Mutations in a nanobody against a Pseudomonas I78 family protein

The target is a peptidase inhibitor I78 family protein from Pseudomonas.

Target sequence: MSIDLQQHLDTAKQYVGQQYSEELRAELANKTGLAVRPRGIGYIMTRDYNPARINLLVENEIITHVTMGN

Starting nanobody, numbered sequentially rather than by an antibody scheme: QVQLQESGGGLVQAGGSLRLSCTTSGLLSNISDISWFRQAPGEEREFVGAIEWSGGGTDYADSVKGRFTISRDNAKNTFYLQMNSLKTEDTAVYYCAALRPRGGSPYRASVYWGQGTQVTVSS

Here is the predicted structure of the unmutated complex.
């Protein structure tokens, strides 16, 4: 993982514990310049390949974990 | 509304294989994904994998990648979960679900569940 991507992942980790919303997703996308999507029950799953995408894992409306890539 | 019925669950020894089926019927328009989830006693439902309704792209939880495969038989509106190299920790009730996008939200979906089918993996 490049230094720039690691910095963006570290930025995204600051969102863990917050309630997921579209506004928060868009804010993080704007700060990092990367695609951001939620994952979890009640969220659409896609199979496009994007190694620089930030995934916000959401449980009971709360962001619990962040990952990068597909 | 869309309806889902799972089948194919049963008792299998560790290292074995099992194929689950999910037959879809009713209102099938605007479904984005068919997804598989599982739930062991006392635990929350866990994502297993998903297949796009159109285009057939798949995604899997890390715990099952390389062992489980989702496919579709378009002629029957039936989706399959092929489970290979089964482990005792794969024991759970397996559910299929259809996801239909909700208006006004680019990522949220309404989720429609099947009844579930029990998979038991013995050592």
């Amino acid at each position: 993982m490049s230094i720039d991507l690691q910095q963006h992942l570290d930025t995204a980790k600051q969102y863990v514990g917050q309630q997921y919303s579209e506004e928060l997703r868009a804010e993080l996308a704007n700060k990092t310049g990367l695609a951001v999507r939620p994952r979890g029950i009640g969220y659409i799953m896609t199979r496009d390949y994007n190694p620089a995408r930030i995934n916000l894992l959401v449980e009971n409306e709360i962001i619990t974990h962040v990952t990068m890539g597909n | 509304q869309v309806q889902l019925q799972e089948s194919g669950g049963g008792l299998v020894q560790a290292g074995g294989s099992l194929r689950l089926s999910c037959t879809t019927s009713g209102l099938l328009s605007n479904i984005s994904d068919i997804s598989w989830f599982r739930q062991a006693p006392g635990e929350e439902r866990e994502f297993v994998g998903a297949i796009e309704w159109s285009g057939g792209g798949t995604d899997y939880a890390d715990s099952v990648k390389g062992r489980f495969t989702i496919s579709r038989d378009n002629a029957k509106n039936t989706f399959y979960l092929q489970m290979n190299s089964l482990k005792t920790e794969d024991t759970a009730v397996y559910y299929c679900a259809a996801l239909r996008p909700r208006g006004g939200s680019p990522y949220r979906a309404s989720v429609y569940w099947g009844q579930g089918t029990q998979v038991t993996v013995s050592s």

Nothing here has been measured in the laboratory: all structures and all effects on binding are model predictions.

The first design carries E52T in CDR2 and is predicted to bind about as strongly as the starting nanobody. The glutamate only grazes target T46 and R47, whereas the shorter threonine rests against R47, and framework W113 gains contact with target I41. These additions bring no clear benefit, and the starting sequence remains the best design so far.

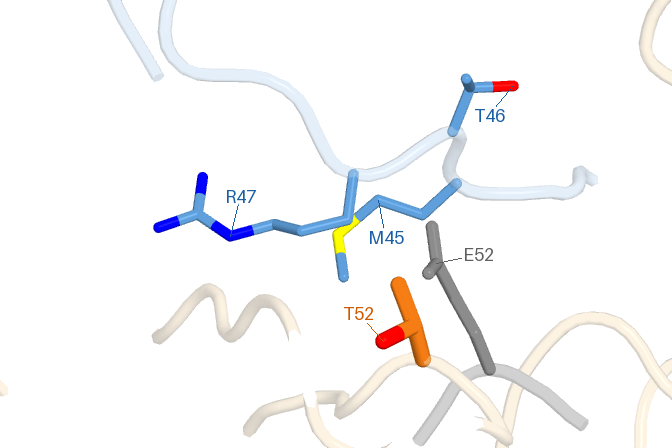
E52T beside target M45, T46 and R47, with the old side chain in gray, the new one in orange and target residues in blue. Only one of the repeated predictions is pictured each time, with dashes for its possible hydrogen bonds; some don't hold up in repeat predictions, and the text doesn't count them.

S32Y in CDR1 improves predicted binding and is carried forward. The serine hardly reaches target I44, while the tyrosine lies against I44 and M45 and hydrogen bonds to the M45 backbone. Covering these hydrophobic loop residues plausibly helps, although other contacts also shift. Binder E52 gains a salt bridge to target R47, binder D59 trades its salt bridge to target R39 for contact with R47, and binder D33 loses its hydrogen bond to the M45 backbone.

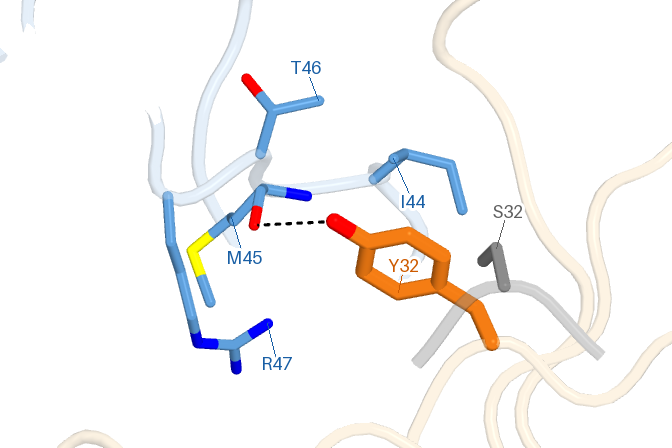
S32Y with target residues I44 to R47.

Combining Y32R with Y107N in CDR3 probably lowers affinity, according to the model, and neither is kept. R32 still touches target I44 but gives up both the packing and the hydrogen bond to M45. N107 retains the backbone-to-backbone hydrogen bond with I44, yet loses the contacts that the tyrosine makes with target R25, R37 and P38. The loss of either aromatic ring could account for the decline.

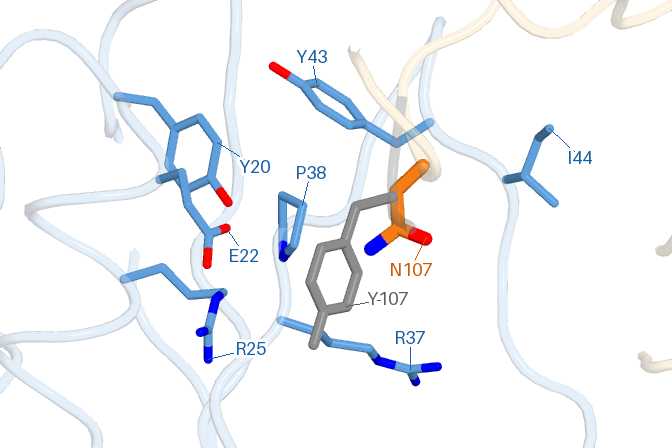
Y107N with target residues including R25, R37, P38 and I44.

For V111Y in CDR3, the prediction is a large impairment, and the valine stays. It sits at the fringe of target I41 and G42, and with tyrosine in its place the model finds no reliable binding arrangement. A large ring may not fit so close to the target backbone, though there is no dependable structure to confirm this.

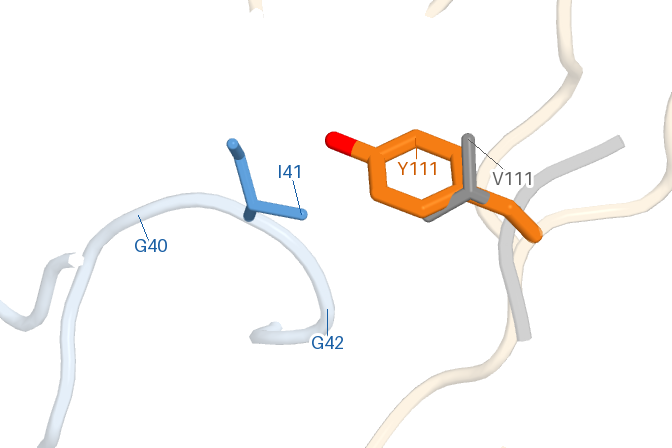
V111Y next to target G40, I41 and G42.

If Y32N and the CDR3 mutation L99S were made together, predicted binding would be about the same, so they are not adopted. N32 keeps contact with target I44 but not M45, and S99 lacks the leucine's hold on I44. Binder D33 and E52 lose salt bridges to target R47, while D33 regains its hydrogen bond to the M45 backbone and framework F47 settles against M45. The gains may offset the losses.

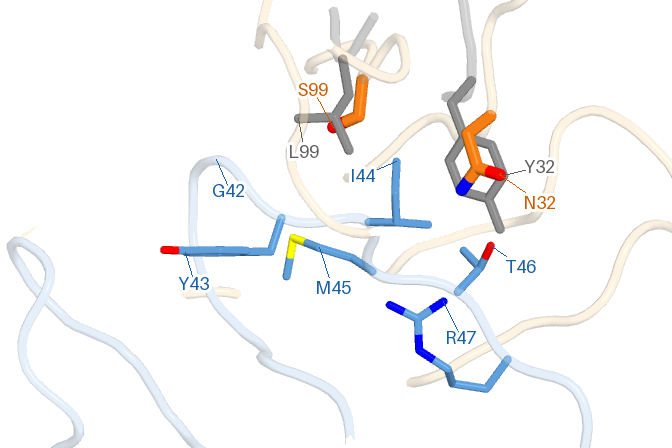
Y32N and L99S along target residues G42 to R47.

Bearing Y32V, L99D and V111I, the nanobody is expected to bind less strongly than the best design so far, which is retained. V32 touches target I44 without the tyrosine's interactions with M45, and D99 makes no stable contact. New packing of I111 on target I41 and of binder A109 on target Y43 does not make up the difference. A charge beside hydrophobic I44 may be costly, but its effect is not isolated.

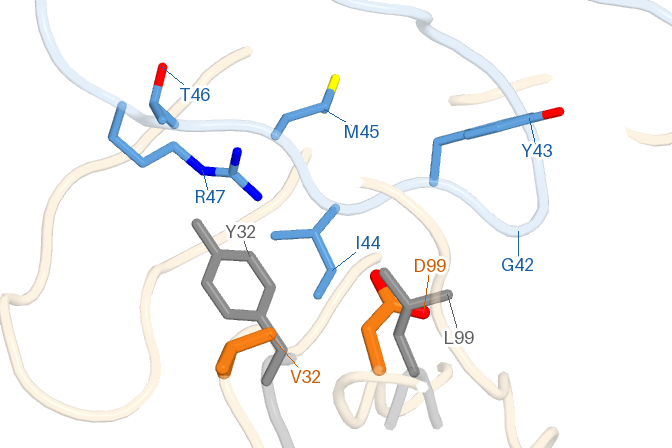
Y32V and L99D along target residues G42 to R47.

The design with G57W in CDR2 is computed to bind about as strongly as the best design so far and does not replace it. The tryptophan lies against target R47, which the glycine scarcely reaches. Binder D59 gains a salt bridge to R47 while binder D33 and E52 lose theirs, so the arginine appears to exchange partners with little net gain.

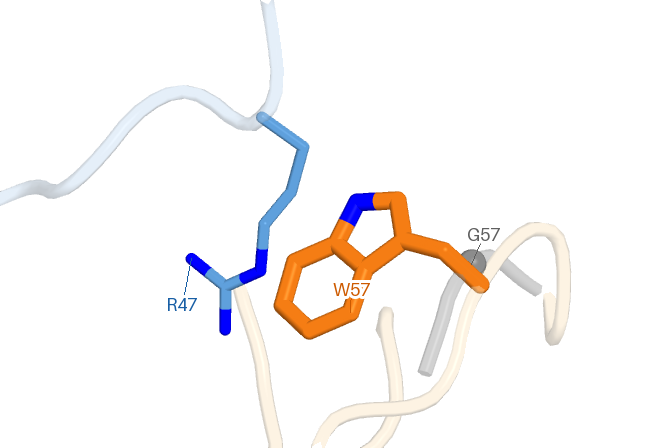
G57W beside target R47.

The predicted effect of S105G in CDR3 is an improvement, and the mutation joins S32Y in the best design so far. The serine has no lasting contact with the target, and the glycine only brushes target E22 on a helix. The contacts do not explain the gain, which may come from the conformation of the loop.

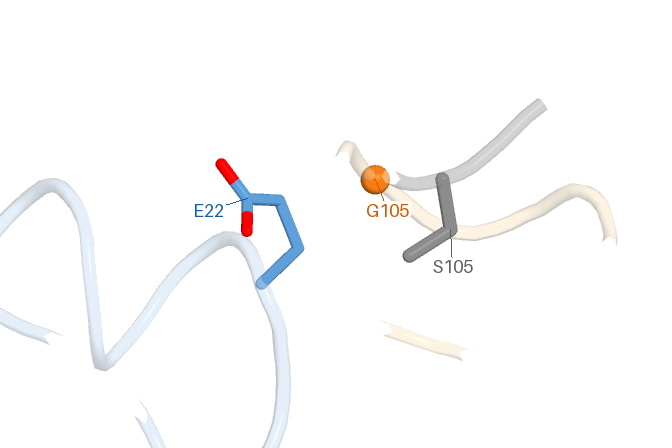
S105G near target E22.

According to the model, E52T, G57W and the CDR3 mutation G104R together probably raise affinity, and all three are carried forward. T52 gives up the glutamate's salt bridge but packs against target M45 and R47, and W57 covers M45, R47 and D48. R104 forms a salt bridge with target E23, where the glycine only skimmed E22. Binder Y32 now has a backbone hydrogen bond to R47, and binder D33 recovers its bond to the M45 backbone.

E52T and G57W each made little difference alone in an earlier background. The gain could therefore come from their pairing, from R104, or from both.

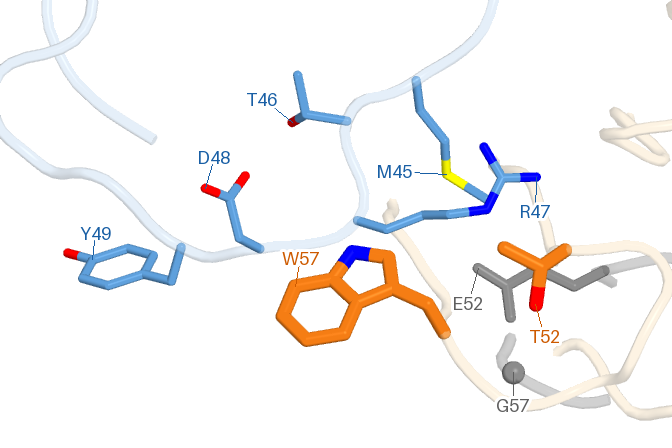
G57W and E52T with target residues M45 to Y49.

For D33I in CDR1, a severe impairment is predicted, and the aspartate is retained. D33 packs against target I44 and M45, hydrogen bonds to the M45 backbone and forms a salt bridge with R47. Isoleucine can offer neither polar interaction, and the variant yields no credible complex. This single mutation suggests that the site needs the carboxylate despite its hydrophobic neighbors.

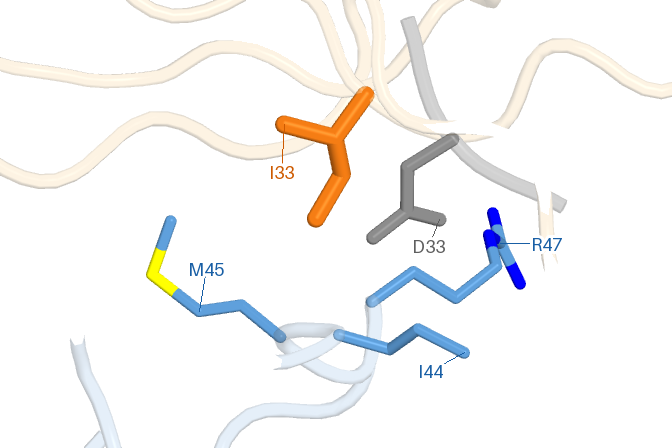
D33I with target I44, M45 and R47.

Making W57Y would leave predicted binding essentially unchanged, and the tryptophan stays. The tyrosine loses contact with target M45 and D48 but still lies against R47 and adds a hydrogen bond to its backbone. Either aromatic ring seems able to accommodate the arginine.

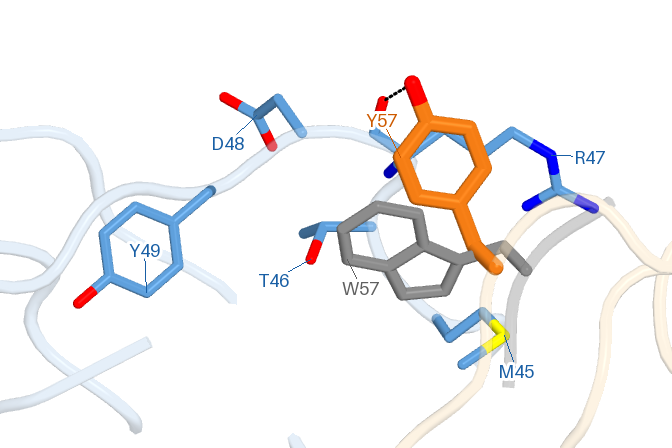
W57Y with target residues M45 to Y49.

With D33A and the CDR3 mutation R108Y, the nanobody is expected to bind far less strongly, and the pair is dropped. Alanine removes the carboxylate that engages target M45 and R47. R108 packs against and hydrogen bonds to target Y43 and forms a salt bridge with target E61, a charge pairing that tyrosine cannot supply. No trustworthy complex emerges, and since the loss of D33 may be sufficient, the cost of R108Y is uncertain.

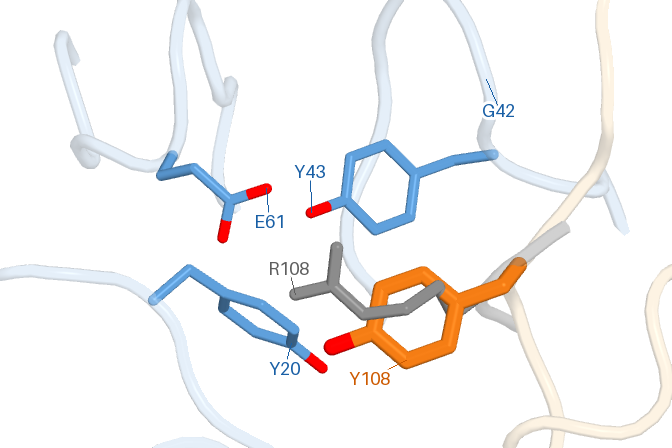
R108Y with target Y20, G42, Y43 and E61.

The design carrying P106L and A109T, both in CDR3, is predicted to bind much more weakly than the best design so far and is set aside. P106 lightly touches target E22 and I44, while A109 rests on I44 and makes a backbone-to-backbone hydrogen bond with target G42. The model cannot place the variant reliably. Losing the rigid proline may reshape the loop, or the branched threonine may crowd the backbone pairing.

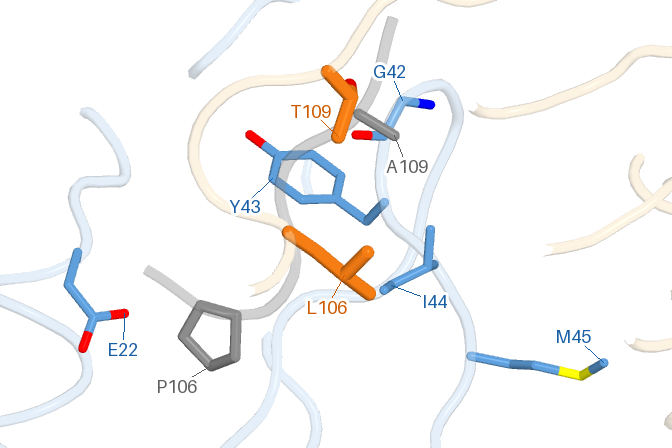
P106L and A109T laid onto the earlier design's pose, with target E22 and G42 to M45.

The computed effect of Y32S, D33S and R108T together is a large reduction in binding, and the combination is not kept. No convincing complex forms. The mutations remove the ring that lies on target I44 and the charges that pair with target R47 and E61. The result agrees with a need for D33 but says little about each mutation separately.

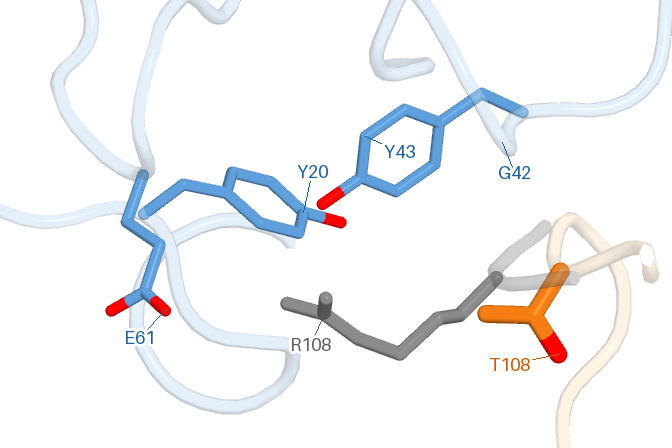
R108T with target Y20, G42, Y43 and E61.

In the model, R104K, R108W and V111M together probably lower affinity sharply, and the best design so far stands. The variant has no well-defined position on the target. Lysine preserves the charge that pairs with target E23, but tryptophan cannot replace the salt bridge to target E61, and methionine lengthens the side chain beside target I41 and G42. D33 is intact here, so changes in CDR3 alone appear enough to disrupt the interface.

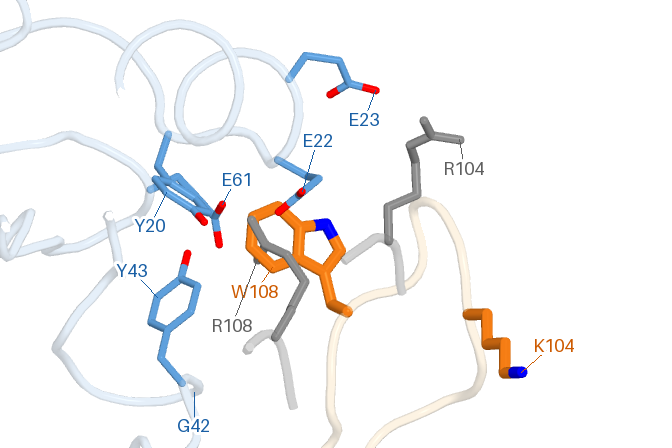
R108W and R104K laid onto the earlier design's pose, with target residues including E22, E23, Y43 and E61.

For Y32D with the CDR2 mutations I51Y and T52R, the prediction is a major impairment, and none is adopted. In the best design so far, Y32 lies on target I44, I51 is at the edge of target M45, and T52 fits against M45 and R47. The variant gives no dependable structure. An arginine beside target R47 could be repelled, although a charge near I44 or extra bulk at position 51 could also be responsible.

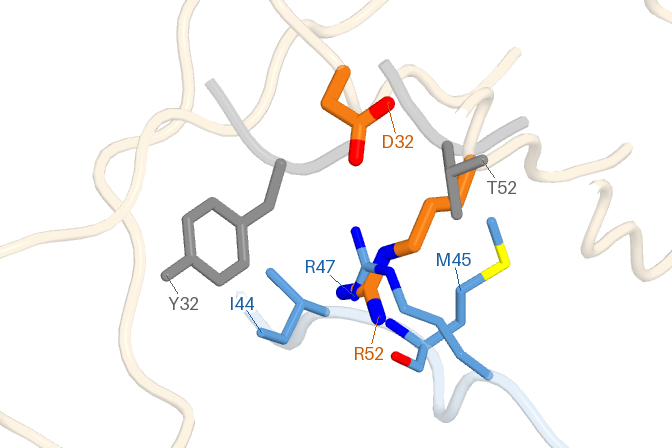
T52R and Y32D laid onto the earlier design's pose, with target I44, M45 and R47.

If D33W, W57K and L99Q were made, predicted binding would be badly compromised, so they are discarded. The model again settles on no reliable complex. The design replaces the carboxylate facing target R47 with a bulky ring, brings a positive charge toward that arginine, and makes a hydrophobic partner of target I44 polar. Any of these could contribute.

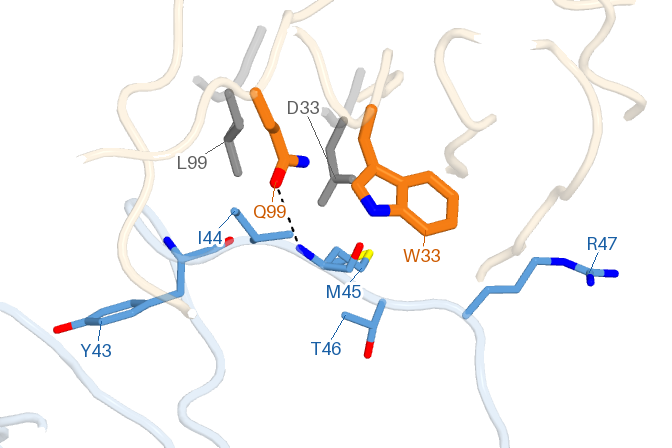
D33W and L99Q with target residues Y43 to R47.

Bearing Y32S and G105D, the nanobody is predicted to bind more strongly, and both mutations are kept. S32 loses the ring's contact with target I44 but retains the backbone hydrogen bond to target R47 and adds further hydrogen bonding to it. D105 and binder P106 now pack against target E22, although this brings like charges together and binder R104 loses its salt bridge to target E23. The contacts only partly explain the gain, and neither mutation can be credited alone.

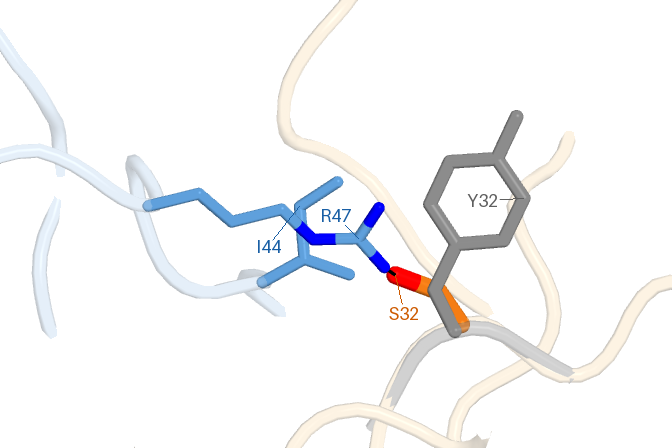
Y32S with target I44 and R47.

This design is the best overall and is predicted to bind far better than the starting nanobody. It carries E52T, G57W, G104R and S105D, with position 32 back at its original serine.

Final sequence: QVQLQESGGGLVQAGGSLRLSCTTSGLLSNISDISWFRQAPGEEREFVGAITWSGGWTDYADSVKGRFTISRDNAKNTFYLQMNSLKTEDTAVYYCAALRPRGRDPYRASVYWGQGTQVTVSS

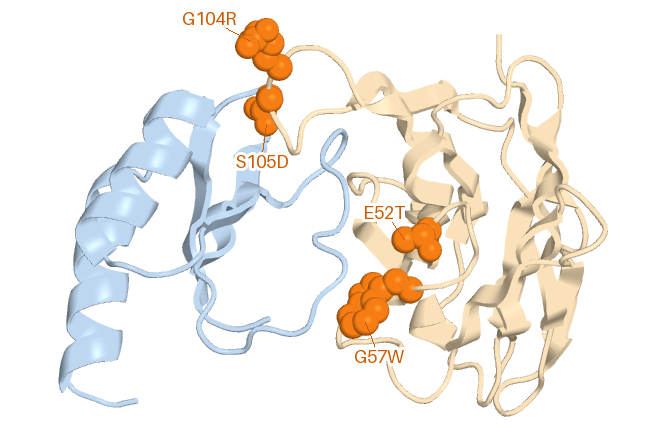
The final complex, with the target in pale blue, the nanobody in pale orange and side chains that differ from the start as orange spheres.

The predictions favor a binder that grips the target loop from I41 to D48. Binder D33 supplies a short acidic side chain for the M45 backbone and R47, while a compact T52 and an aromatic residue at 57 pack around that arginine. Binder position 32 is more tolerant, with tyrosine and serine each featuring in an improved design. Hydrophobic L99 meets target I44, framework F37 and W113 cover target I41, and binder D59 pairs with target R39.

In CDR3, the predictions favor keeping P106, the ring of Y107 against target R25, R37 and P38, the positive R108 toward target Y43 and E61, and a small A109. Binder residues 107 and 109 also pair with the target backbone at I44 and G42. The support for these CDR3 preferences comes from contacts and combined mutations, so it is less direct. The clearest changes to avoid are replacing D33 and placing a large ring at binder position 111, and positive charges facing target R47 are also suspect.